The starting design is a nanobody directed at a YlxR family protein from Streptomyces. The structures and outcomes described here all come from computation, and none is a laboratory result.

Target sequence: MSGRTRVQACPERTCIGCRQRSARDDLLRAVVIEGRCVPDPRGTLPGRGAYVHPVPACYELAVRRRAFPRAYRTQGPLDTGELARLIGRAEAQETHQT

Starting nanobody: QVQLQESGGGLVQAGGSLRLSCAASGSLGRIYGMGWYRQAPGKEREFVATIISSGRTFYADSVKGRFTISRDNAKNTVYLQMNSLKPEDTAVYYCAVLERGAGDGGLLNWYWGQGTQVTVSS

This is the structural model for those sequences.
Amino acid sequence: MSGRTRVQACPERTCIGCRQRSARDDLLRAVVIEGRCVPDPRGTLPGRGAYVHPVPACYELAVRRRAFPRAYRTQGPLDTGELARLIGRAEAQETHQT
Amino acid sequence: QVQLQESGGGLVQAGGSLRLSCAASGSLGRIYGMGWYRQAPGKEREFVATIISSGRTFYADSVKGRFTISRDNAKNTVYLQMNSLKPEDTAVYYCAVLERGAGDGGLLNWYWGQGTQVTVSS
């Protein structure tokens, strides 16, 4: 007796940082708007989404691997600062001292 | 309305160990992750370790192999075992809880403890 064939498992997505599949609810979606990588925690913004664990380790891997430009199929520079600030709060240091 | 209570900080010689604890209480929604951040004097707060709802753990490169995060789900408590401590680990360590907002609100709600001092002497 298994009328419960509807597999209501949470949809999975691949984290673009660590490349592991995870439940979508464990990941933060982000989309590109006007050259900015905008966090989309509700999952409601239009466009191609990329998914990343909302932890600095995965964000840093994604940056090192250039995963954001590839995920969005964009050629230009991408500002991911908004996402970095949301995820870690530790990314606000000023490293370009004059 | 989340309250975080940290303990376990202190003074230790280089090479030593400390274990931090953080208990979360109050009106908790779904906990997305619990973890630790640290801030040394004159520096920005930086990520140390987190454990997310699935039990998966993540570490800053500077602490991998030395620090271990674990969780007691029944108590909403997270632990950070810190081994092989170095003077560079000296900082105020903050417990942080990331709560996923209910429904389509989708907001990431951060809650922070008051911090516990860890001092590693040469």

Residues are numbered sequentially along each chain, not by an antibody scheme. The binder's CDR1 and CDR2 gather around the target's helical Asp26, which pairs with Arg30, hydrogen-bonds with Tyr32 and Ser53, and lies against Ile52. The binder's Phe47, Thr50, Phe58 and Leu98 cover the target's stretch from His53 to Cys58, while its Arg56 hydrogen-bonds to Gln20, Ser22 and His53. In CDR3, Arg100 forms a salt bridge with the target's Asp25, Leu108 rests on its Leu28 and Leu86, and Trp110 meets the helix bearing Leu86 and Ile87.

## Design 1

The variant with tyrosine in place of Phe58 and leucine in place of Trp110 is predicted to be affinity-lowering. In the starting design, Phe58 lies against the target's His53, Val55 and Cys58, while Trp110 hydrogen-bonds to the Leu86 backbone and touches Ile87. Leucine cannot make that bond, but the variant has no reliable pose, so the cause is unclear. The starting design remains the running best.

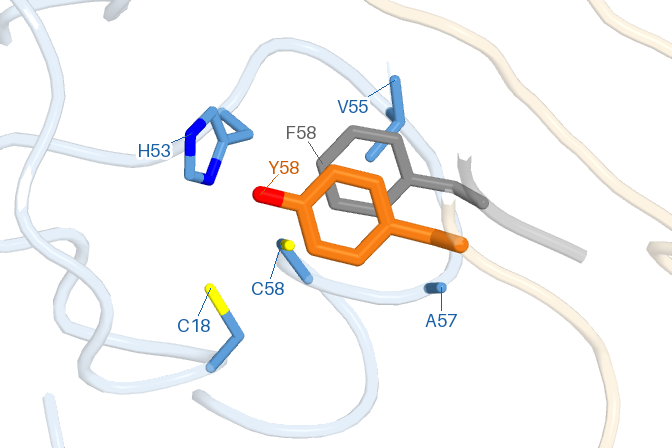
Tyrosine in place of Phe58 beside the target's His53, Val55 and Cys58, with the old side chain gray, the new one orange and target residues blue. Each close-up shows one of several predicted models, with close polar atoms joined by dashes; only those that persist from model to model count as bonds in the text.

## Design 2

Histidine in place of Asp104 renders the binder neither more nor less potent in the prediction. The CDR3 aspartate only grazes the target's Arg42, and histidine finds no lasting partner. Elsewhere, the binder's Arg56 bonds to the backbone of the target's Arg21 and Trp112 reaches Ala90, without evident benefit. The substitution is dropped.

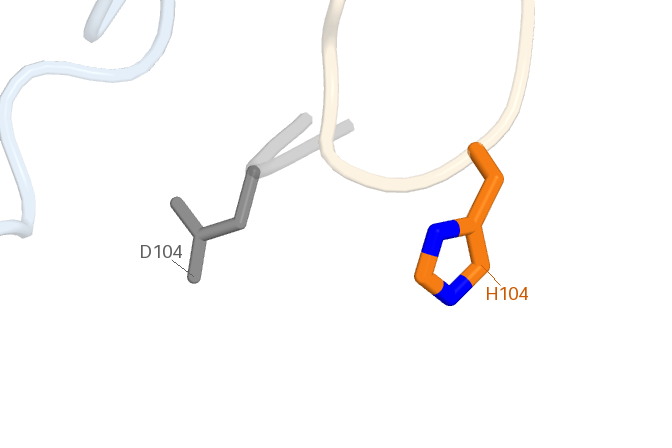
Histidine in place of Asp104, with the old binder overlaid on the new pose and no target residue near enough to draw.

## Design 3

When the running best takes leucine in place of Tyr32, lysine in place of Thr50 and arginine in place of Gly106, predicted binding declines. Tyr32 had contacted the target's Asp26 and Pro54, Thr50 had rested on Val55, and Gly106 had skimmed Pro41 and Arg42. Lysine beside a nonpolar valine could be costly, as could arginine near another arginine, but no dependable pose emerges to check either idea. None is kept.

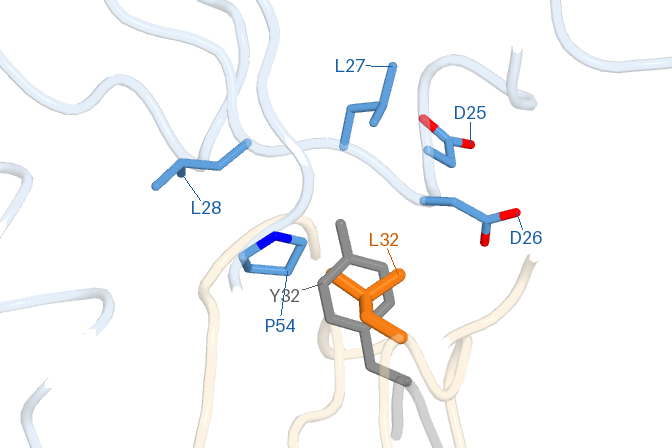
Leucine in place of Tyr32, with the target's Asp25 to Leu28 and Pro54.

## Design 4

If phenylalanine in place of Tyr32, alanine in place of Glu99 and threonine in place of Arg100 are tested together, they are expected to come out far ahead of the running best. The binder shifts its pose. Tyr32's hydrogen bond to the backbone of the target's Asp26 disappears, and phenylalanine settles against Leu28, Pro41 and Pro54. Thr100 gives up the arginine's salt bridge with Asp25 and also lies against Pro41. Position 99 has no stable contact before or after.

The binder's Arg30 now engages the target's Asp25 and Ile52 reaches Pro54, while Phe58 leaves Cys58 and Leu98 leaves Pro54. Closer nonpolar packing around the target's Pro41 plausibly explains the gain, though no single substitution can be credited. All three are carried forward.

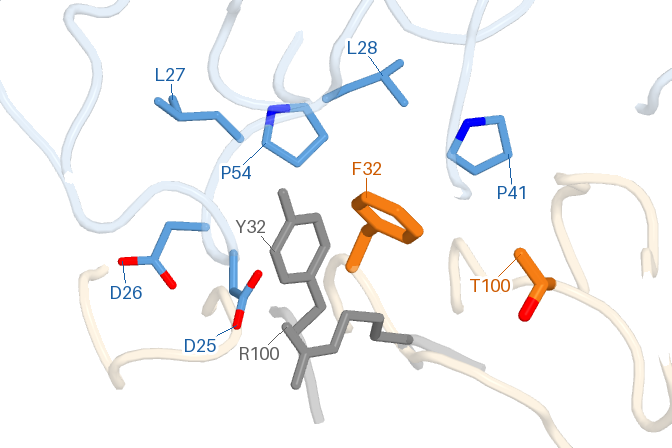
Phenylalanine in place of Tyr32 and threonine in place of Arg100, with the target's Asp25 to Leu28, Pro41 and Pro54.

## Design 5

The computed verdict on proline in place of Ser53 is improved binding. In the shifted pose, this CDR2 serine hardly reaches the target's Asp25 and Asp26, whereas the proline ring sits against Asp26. The binder's Arg30 also gains a bond to the backbone of the target's Leu27. Proline probably adds a snug contact and may steady the loop. It joins the running best.

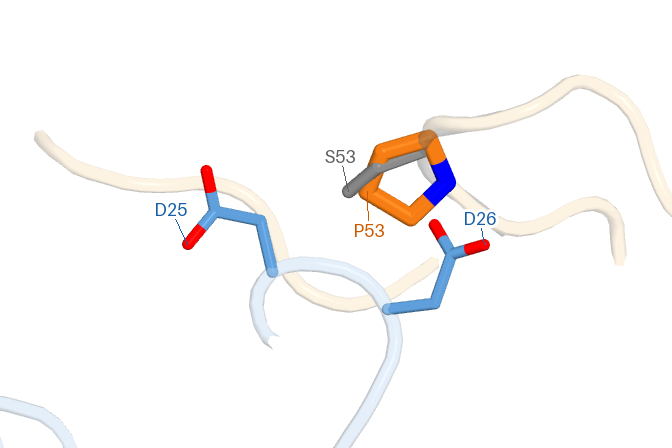
Proline in place of Ser53, with the target's Asp25 and Asp26.

## Design 6

Tyrosine in place of Leu107 is, by prediction, a probable wash. This CDR3 leucine has no regular partner, and the larger ring merely brushes the target's Gln93 and Thr95. The backbone of the binder's Asp104 gains a bond to the target's Arg42, while Arg30 loses its salt bridge to Asp25. Leu107 stays.

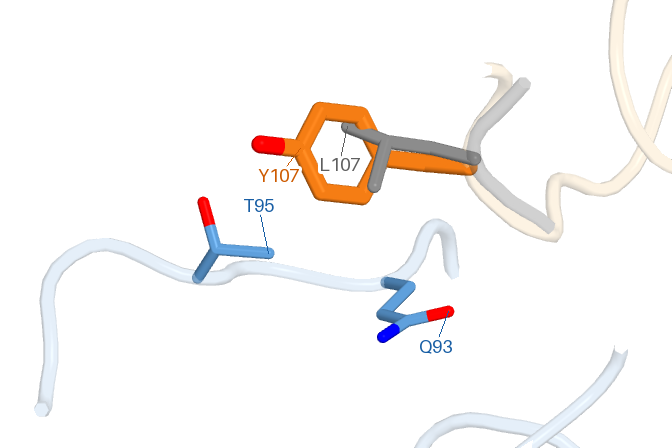
Tyrosine in place of Leu107, with the target's Gln93 and Thr95.

## Design 7

The variant with asparagine in place of Asp104 is classed as affinity-preserving in the prediction. Aspartate has no persistent contact here, and asparagine just skims the target's Arg42. The binder's Arg30 loses its salt bridge and Ile52 slips off the target's Pro54, at no apparent cost. As with histidine, removing this charge seems to matter little, and the running best stands.

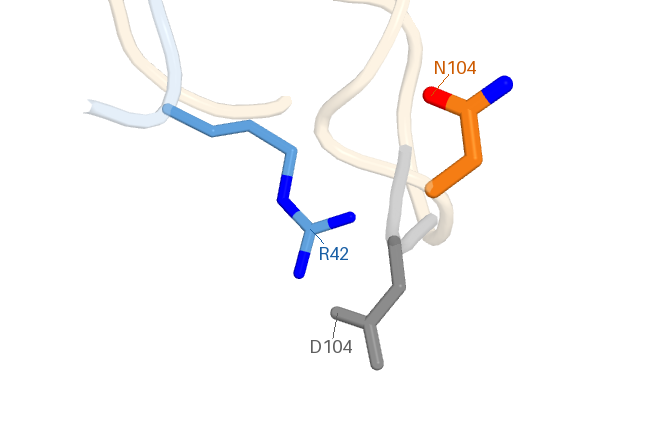
Asparagine in place of Asp104, with the target's Arg42.

## Design 8

Isoleucine in place of Arg30, with serine in place of Gly105, leaves the binder's predicted potency unchanged. Arg30 had paired with the target's Asp25 and bonded to the backbones of Asp25, Leu27 and Pro41. Isoleucine trades all this for packing against Arg42, which position 105 only grazes in either form. The backbone of the binder's Asp104 also bonds to that arginine. Arg30's polar network looks replaceable, perhaps because water competes for such bonds. Neither substitution is kept.

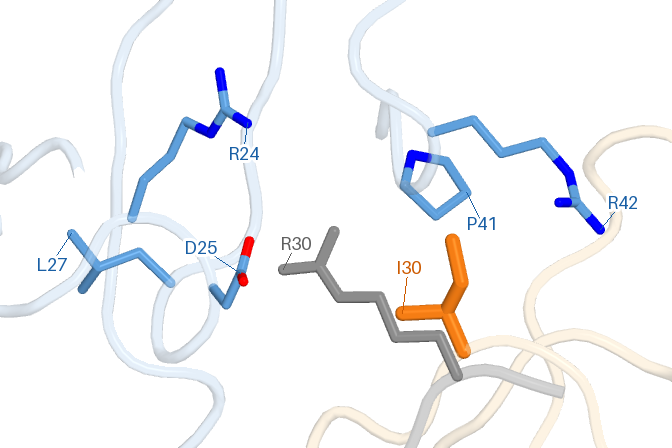
Isoleucine in place of Arg30, with the target's Arg24, Asp25, Leu27, Pro41 and Arg42.

## Design 9

When aspartate in place of Gly101 is introduced into the running best, modelled binding holds steady. Neither residue keeps contact with the target, so the new CDR3 charge presumably faces solvent. Gly101 is retained.

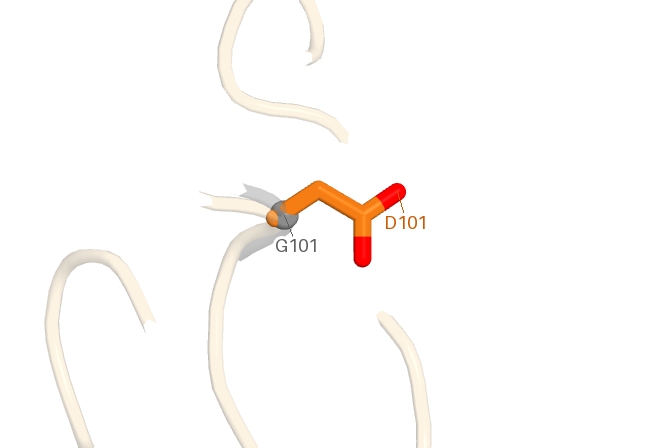
Aspartate in place of Gly101, with no target residue near enough to draw.

## Design 10

Asparagine in place of Pro53, tested with leucine in place of Ser54, is expected to come out behind the running best. Asn53 bonds through its backbone to the target's Asp26 but lacks the proline's packing. Leu54 keeps the serine's backbone bond to Asp26, yet replaces its side-chain bond with a greasy contact, probably a poor exchange beside a carboxylate. Either change could be responsible, and both are dropped.

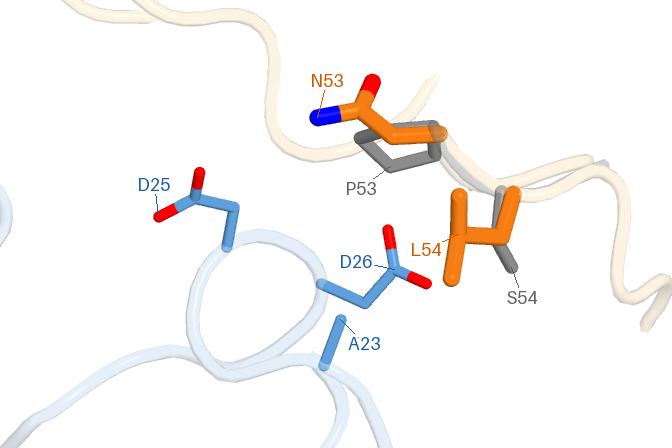
Leucine in place of Ser54 and asparagine in place of Pro53, with the target's Ala23, Asp25 and Asp26.

## Design 11

For threonine in place of Pro53, tyrosine in place of Phe58 and valine in place of Thr100, the computed verdict is reduced binding. Tyr58 still covers the target's His53 and Val55, and Val100 still meets Pro41. Thr53, however, scarcely reaches Asp25 and Asp26, much like the earlier serine. Losing the proline is the likeliest cause, although it is not isolated. The running best stands.

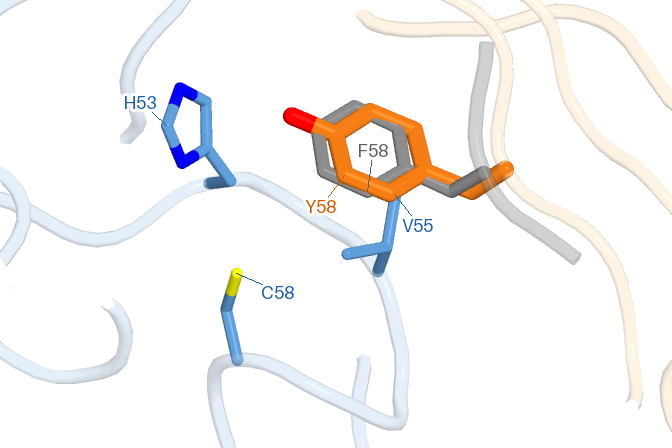
Tyrosine in place of Phe58, with the target's His53, Val55 and Cys58.

## Design 12

Arginine in place of Phe32, histidine in place of Ser54 and serine in place of Leu108 make for a probable large impairment in predicted binding. The pose moves. Arg32 bonds to the backbones of the target's Leu27 and Pro41 but loses the ring's packing on those residues and Leu28. Ser108 keeps Pro41 and Leu86 but also lets go of Leu28. His54 preserves the bonds to Asp26 and adds contact with Ala23.

The binder's Leu98 and Trp110 gain some packing, while Arg30 loses backbone bonds. Taking both nonpolar side chains off the target's Leu28 is a plausible source of the damage. Nothing is carried forward.

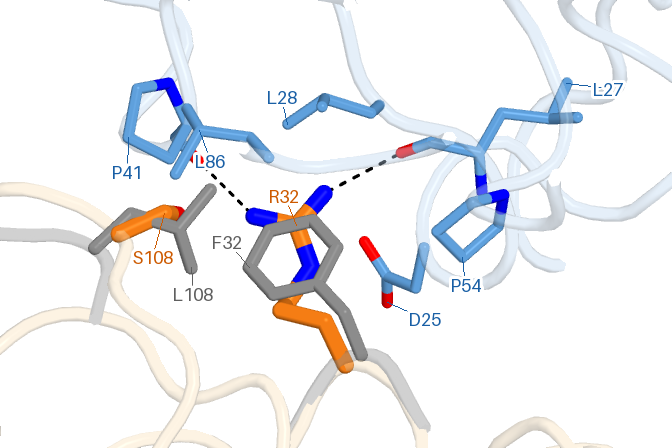
Arginine in place of Phe32 and serine in place of Leu108, with target residues including Leu27, Leu28, Pro41 and Leu86.

## Design 13

The variant with histidine in place of Arg30 and tyrosine in place of Phe32 is predicted to preserve affinity. His30 still touches the target's Asp25 and bonds to its backbone, but loses the salt bridge and the other backbone bonds. Tyr32 keeps the ring contacts with the target's Leu27, Leu28 and Pro41, reaches Pro54, and bonds to the Pro41 backbone. Arg30 again appears dispensable, though neither substitution is adopted.

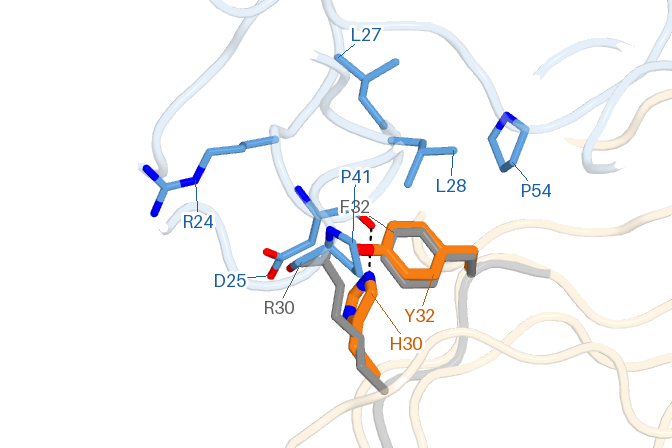
Tyrosine in place of Phe32 and histidine in place of Arg30, with target residues including Asp25, Leu28, Pro41 and Pro54.

## Design 14

Tyrosine in place of Phe32, on its own, makes the binder neither more nor less potent as modelled. It again adds contact with the target's Pro54 and a bond to the Pro41 backbone, while the binder's Arg30 and Ile52 lose their respective holds on Pro41 and Pro54. Either ring seems to serve, which suggests that removing the hydroxyl was not by itself the source of design 4's gain. Phe32 stays.

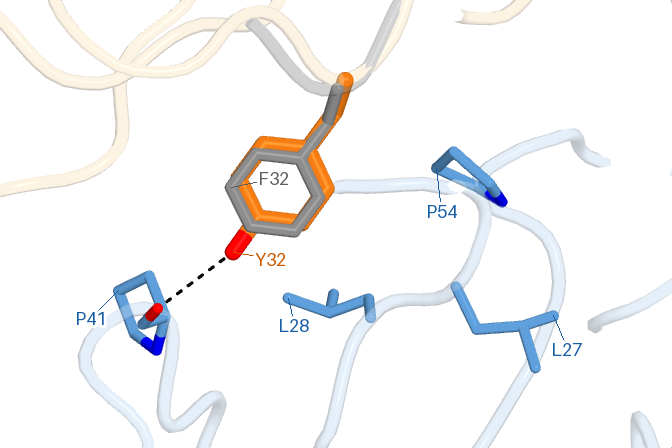
Tyrosine in place of Phe32, with the target's Leu27, Leu28, Pro41 and Pro54.

## Design 15

When tyrosine in place of Phe58, arginine in place of Gly105 and threonine in place of Asn109 enter the running best, predicted binding holds steady. Tyr58 keeps its packing and adds a hydrogen bond to the target's His53. Positions 105 and 109 make only glancing contacts. The binder's Leu107 and Leu108 engage the target's Gln93, while Ile52 leaves Pro54 and Leu98 leaves Leu86. Tyr58 thus looks tolerable, strengthening the suspicion of Thr53 in design 11. None is kept.

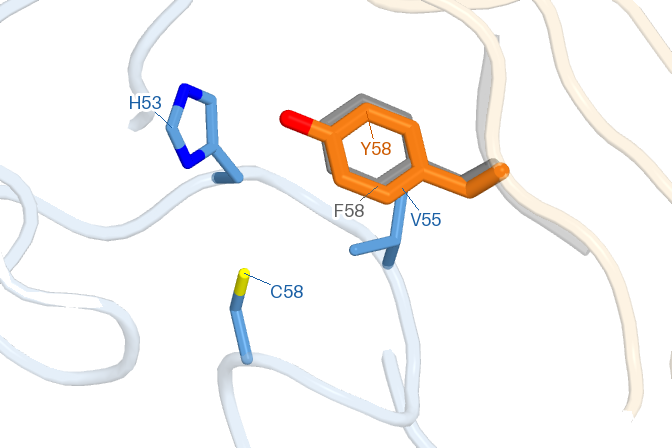
Tyrosine in place of Phe58, with the target's His53, Val55 and Cys58.

## Design 16

If tyrosine in place of Phe32, asparagine in place of Thr100 and alanine in place of Leu108 are tested, they are expected to land far behind the running best. All three positions had touched the target's Pro41, and Leu108 had also covered Leu28 and Leu86. The variant yields no trustworthy pose. Since Tyr32 alone is neutral, suspicion falls on the more polar Asn100, the much smaller Ala108, or both. The set is dropped.

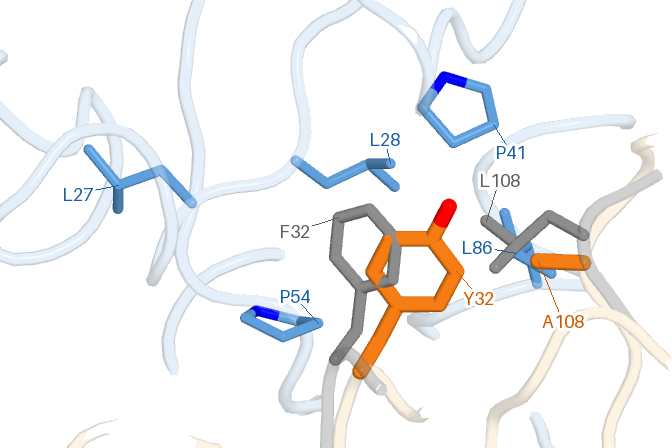
Tyrosine in place of Phe32 and alanine in place of Leu108, with the target's Leu27, Leu28, Pro41, Pro54 and Leu86.

## Design 17

The computed verdict on leucine in place of Ile52 and leucine in place of Trp110 is improved binding. Leu52 keeps the contacts with the target's Asp26 and Pro54 and adds His53. Leu110 gives up the tryptophan's bond to the Leu86 backbone and its contact with Ala90, and lies directly against Leu86.

The binder's Tyr37 moves from the target's Ala90 to Gly88 and bonds to the Ile87 backbone, and Leu98 regains Pro54, while Arg30 and Phe32 release Leu27. The smaller residue at 110 may let the framework sit closer, though the two substitutions cannot be separated. Leu110 also appeared in design 1, with another partner and background, so context may matter. Both are carried forward.

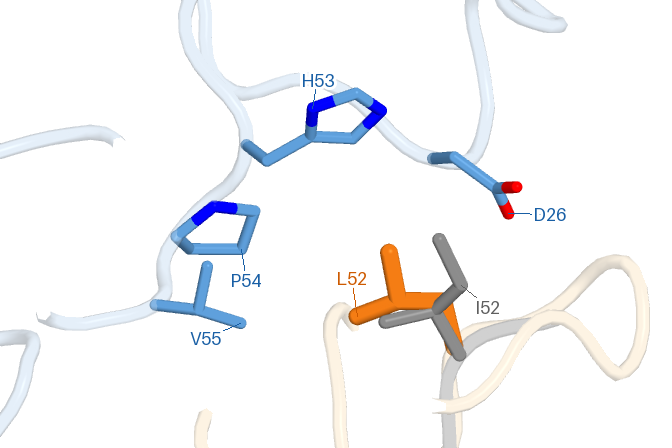
Leucine in place of Ile52, with the target's Asp26, His53, Pro54 and Val55.

## Design 18

Proline in place of Leu52 is a probable impairment to predicted binding. The short ring keeps the target's Asp26 but no longer reaches His53 or Pro54. The binder's neighbouring Pro53 comes off Asp26 and Trp112 off Gly88, though Phe32 regains Leu27. Position 52 appears to need more reach, and consecutive prolines may distort CDR2. Leu52 stays.

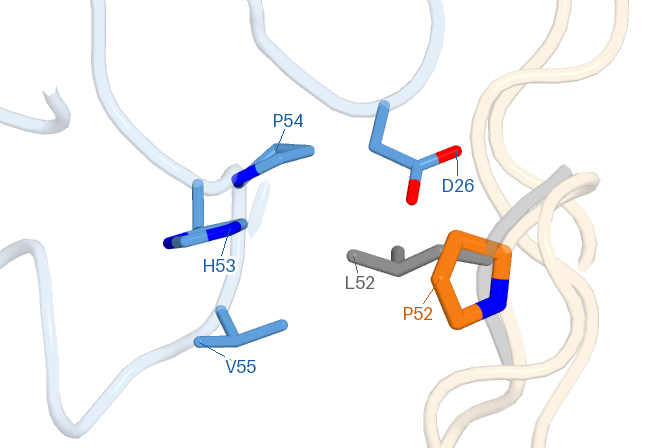
Proline in place of Leu52, with the target's Asp26, His53, Pro54 and Val55.

## Design 19

The variant with tyrosine in place of Arg30 and lysine in place of Leu108 is predicted to be strongly affinity-lowering. Tyr30 keeps a bond to the backbone of the target's Asp25 but loses the salt bridge and the Pro41 bond. Lys108 touches Pro41 and Leu86 but misses Leu28, and the binder's Trp112 leaves Gly88. Because other replacements of Arg30 were tolerated, a charge in leucine's nonpolar seat is the likelier cause. Neither is kept.

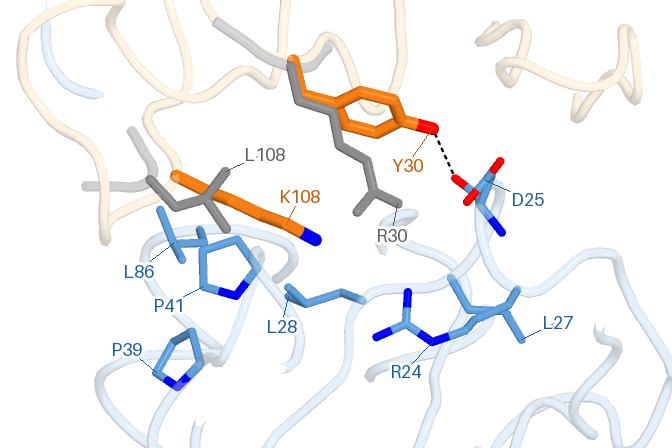
Lysine in place of Leu108 and tyrosine in place of Arg30, with target residues including Asp25, Leu28, Pro41 and Leu86.

## What the predictions favor

The best overall is design 17, which has a confidently modelled interface and is predicted to bind far better than the start. It carries Phe32, Leu52, Pro53, Ala99, Thr100 and Leu110.

Final nanobody: QVQLQESGGGLVQAGGSLRLSCAASGSLGRIFGMGWYRQAPGKEREFVATILPSGRTFYADSVKGRFTISRDNAKNTVYLQMNSLKPEDTAVYYCAVLATGAGDGGLLNLYWGQGTQVTVSS

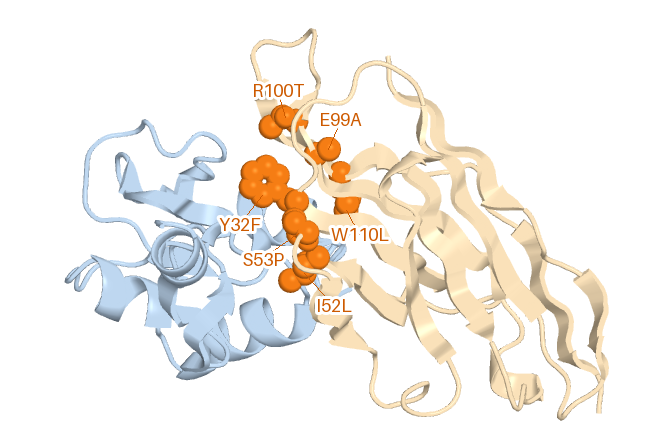
The final complex, with the target pale blue, the binder pale orange and side chains that differ from the start as orange spheres.

The predictions favor nonpolar cover over the target's Leu28, Pro41 and Leu86. The binder supplies it with an aromatic ring at 32, leucine at 108 and a compact threonine at 100, with Leu98 and Leu110 also on Leu86. Around the target's Asp26, they favor proline at 53, a hydrogen-bonding side chain such as serine at 54, and a branched aliphatic residue at 52 that reaches Pro54. The target's His53 and Val55 accept either phenylalanine or tyrosine at binder position 58.

Binder positions 101, 104, 105, 107 and 109 offer little with the residues tried, and Arg30's salt bridge appears optional. The changes to avoid are proline at 52, loss of Pro53, and probably arginine at 32. Above all, the predictions argue against small or charged residues at 108: every design that replaces that leucine, always alongside other substitutions, falls far behind.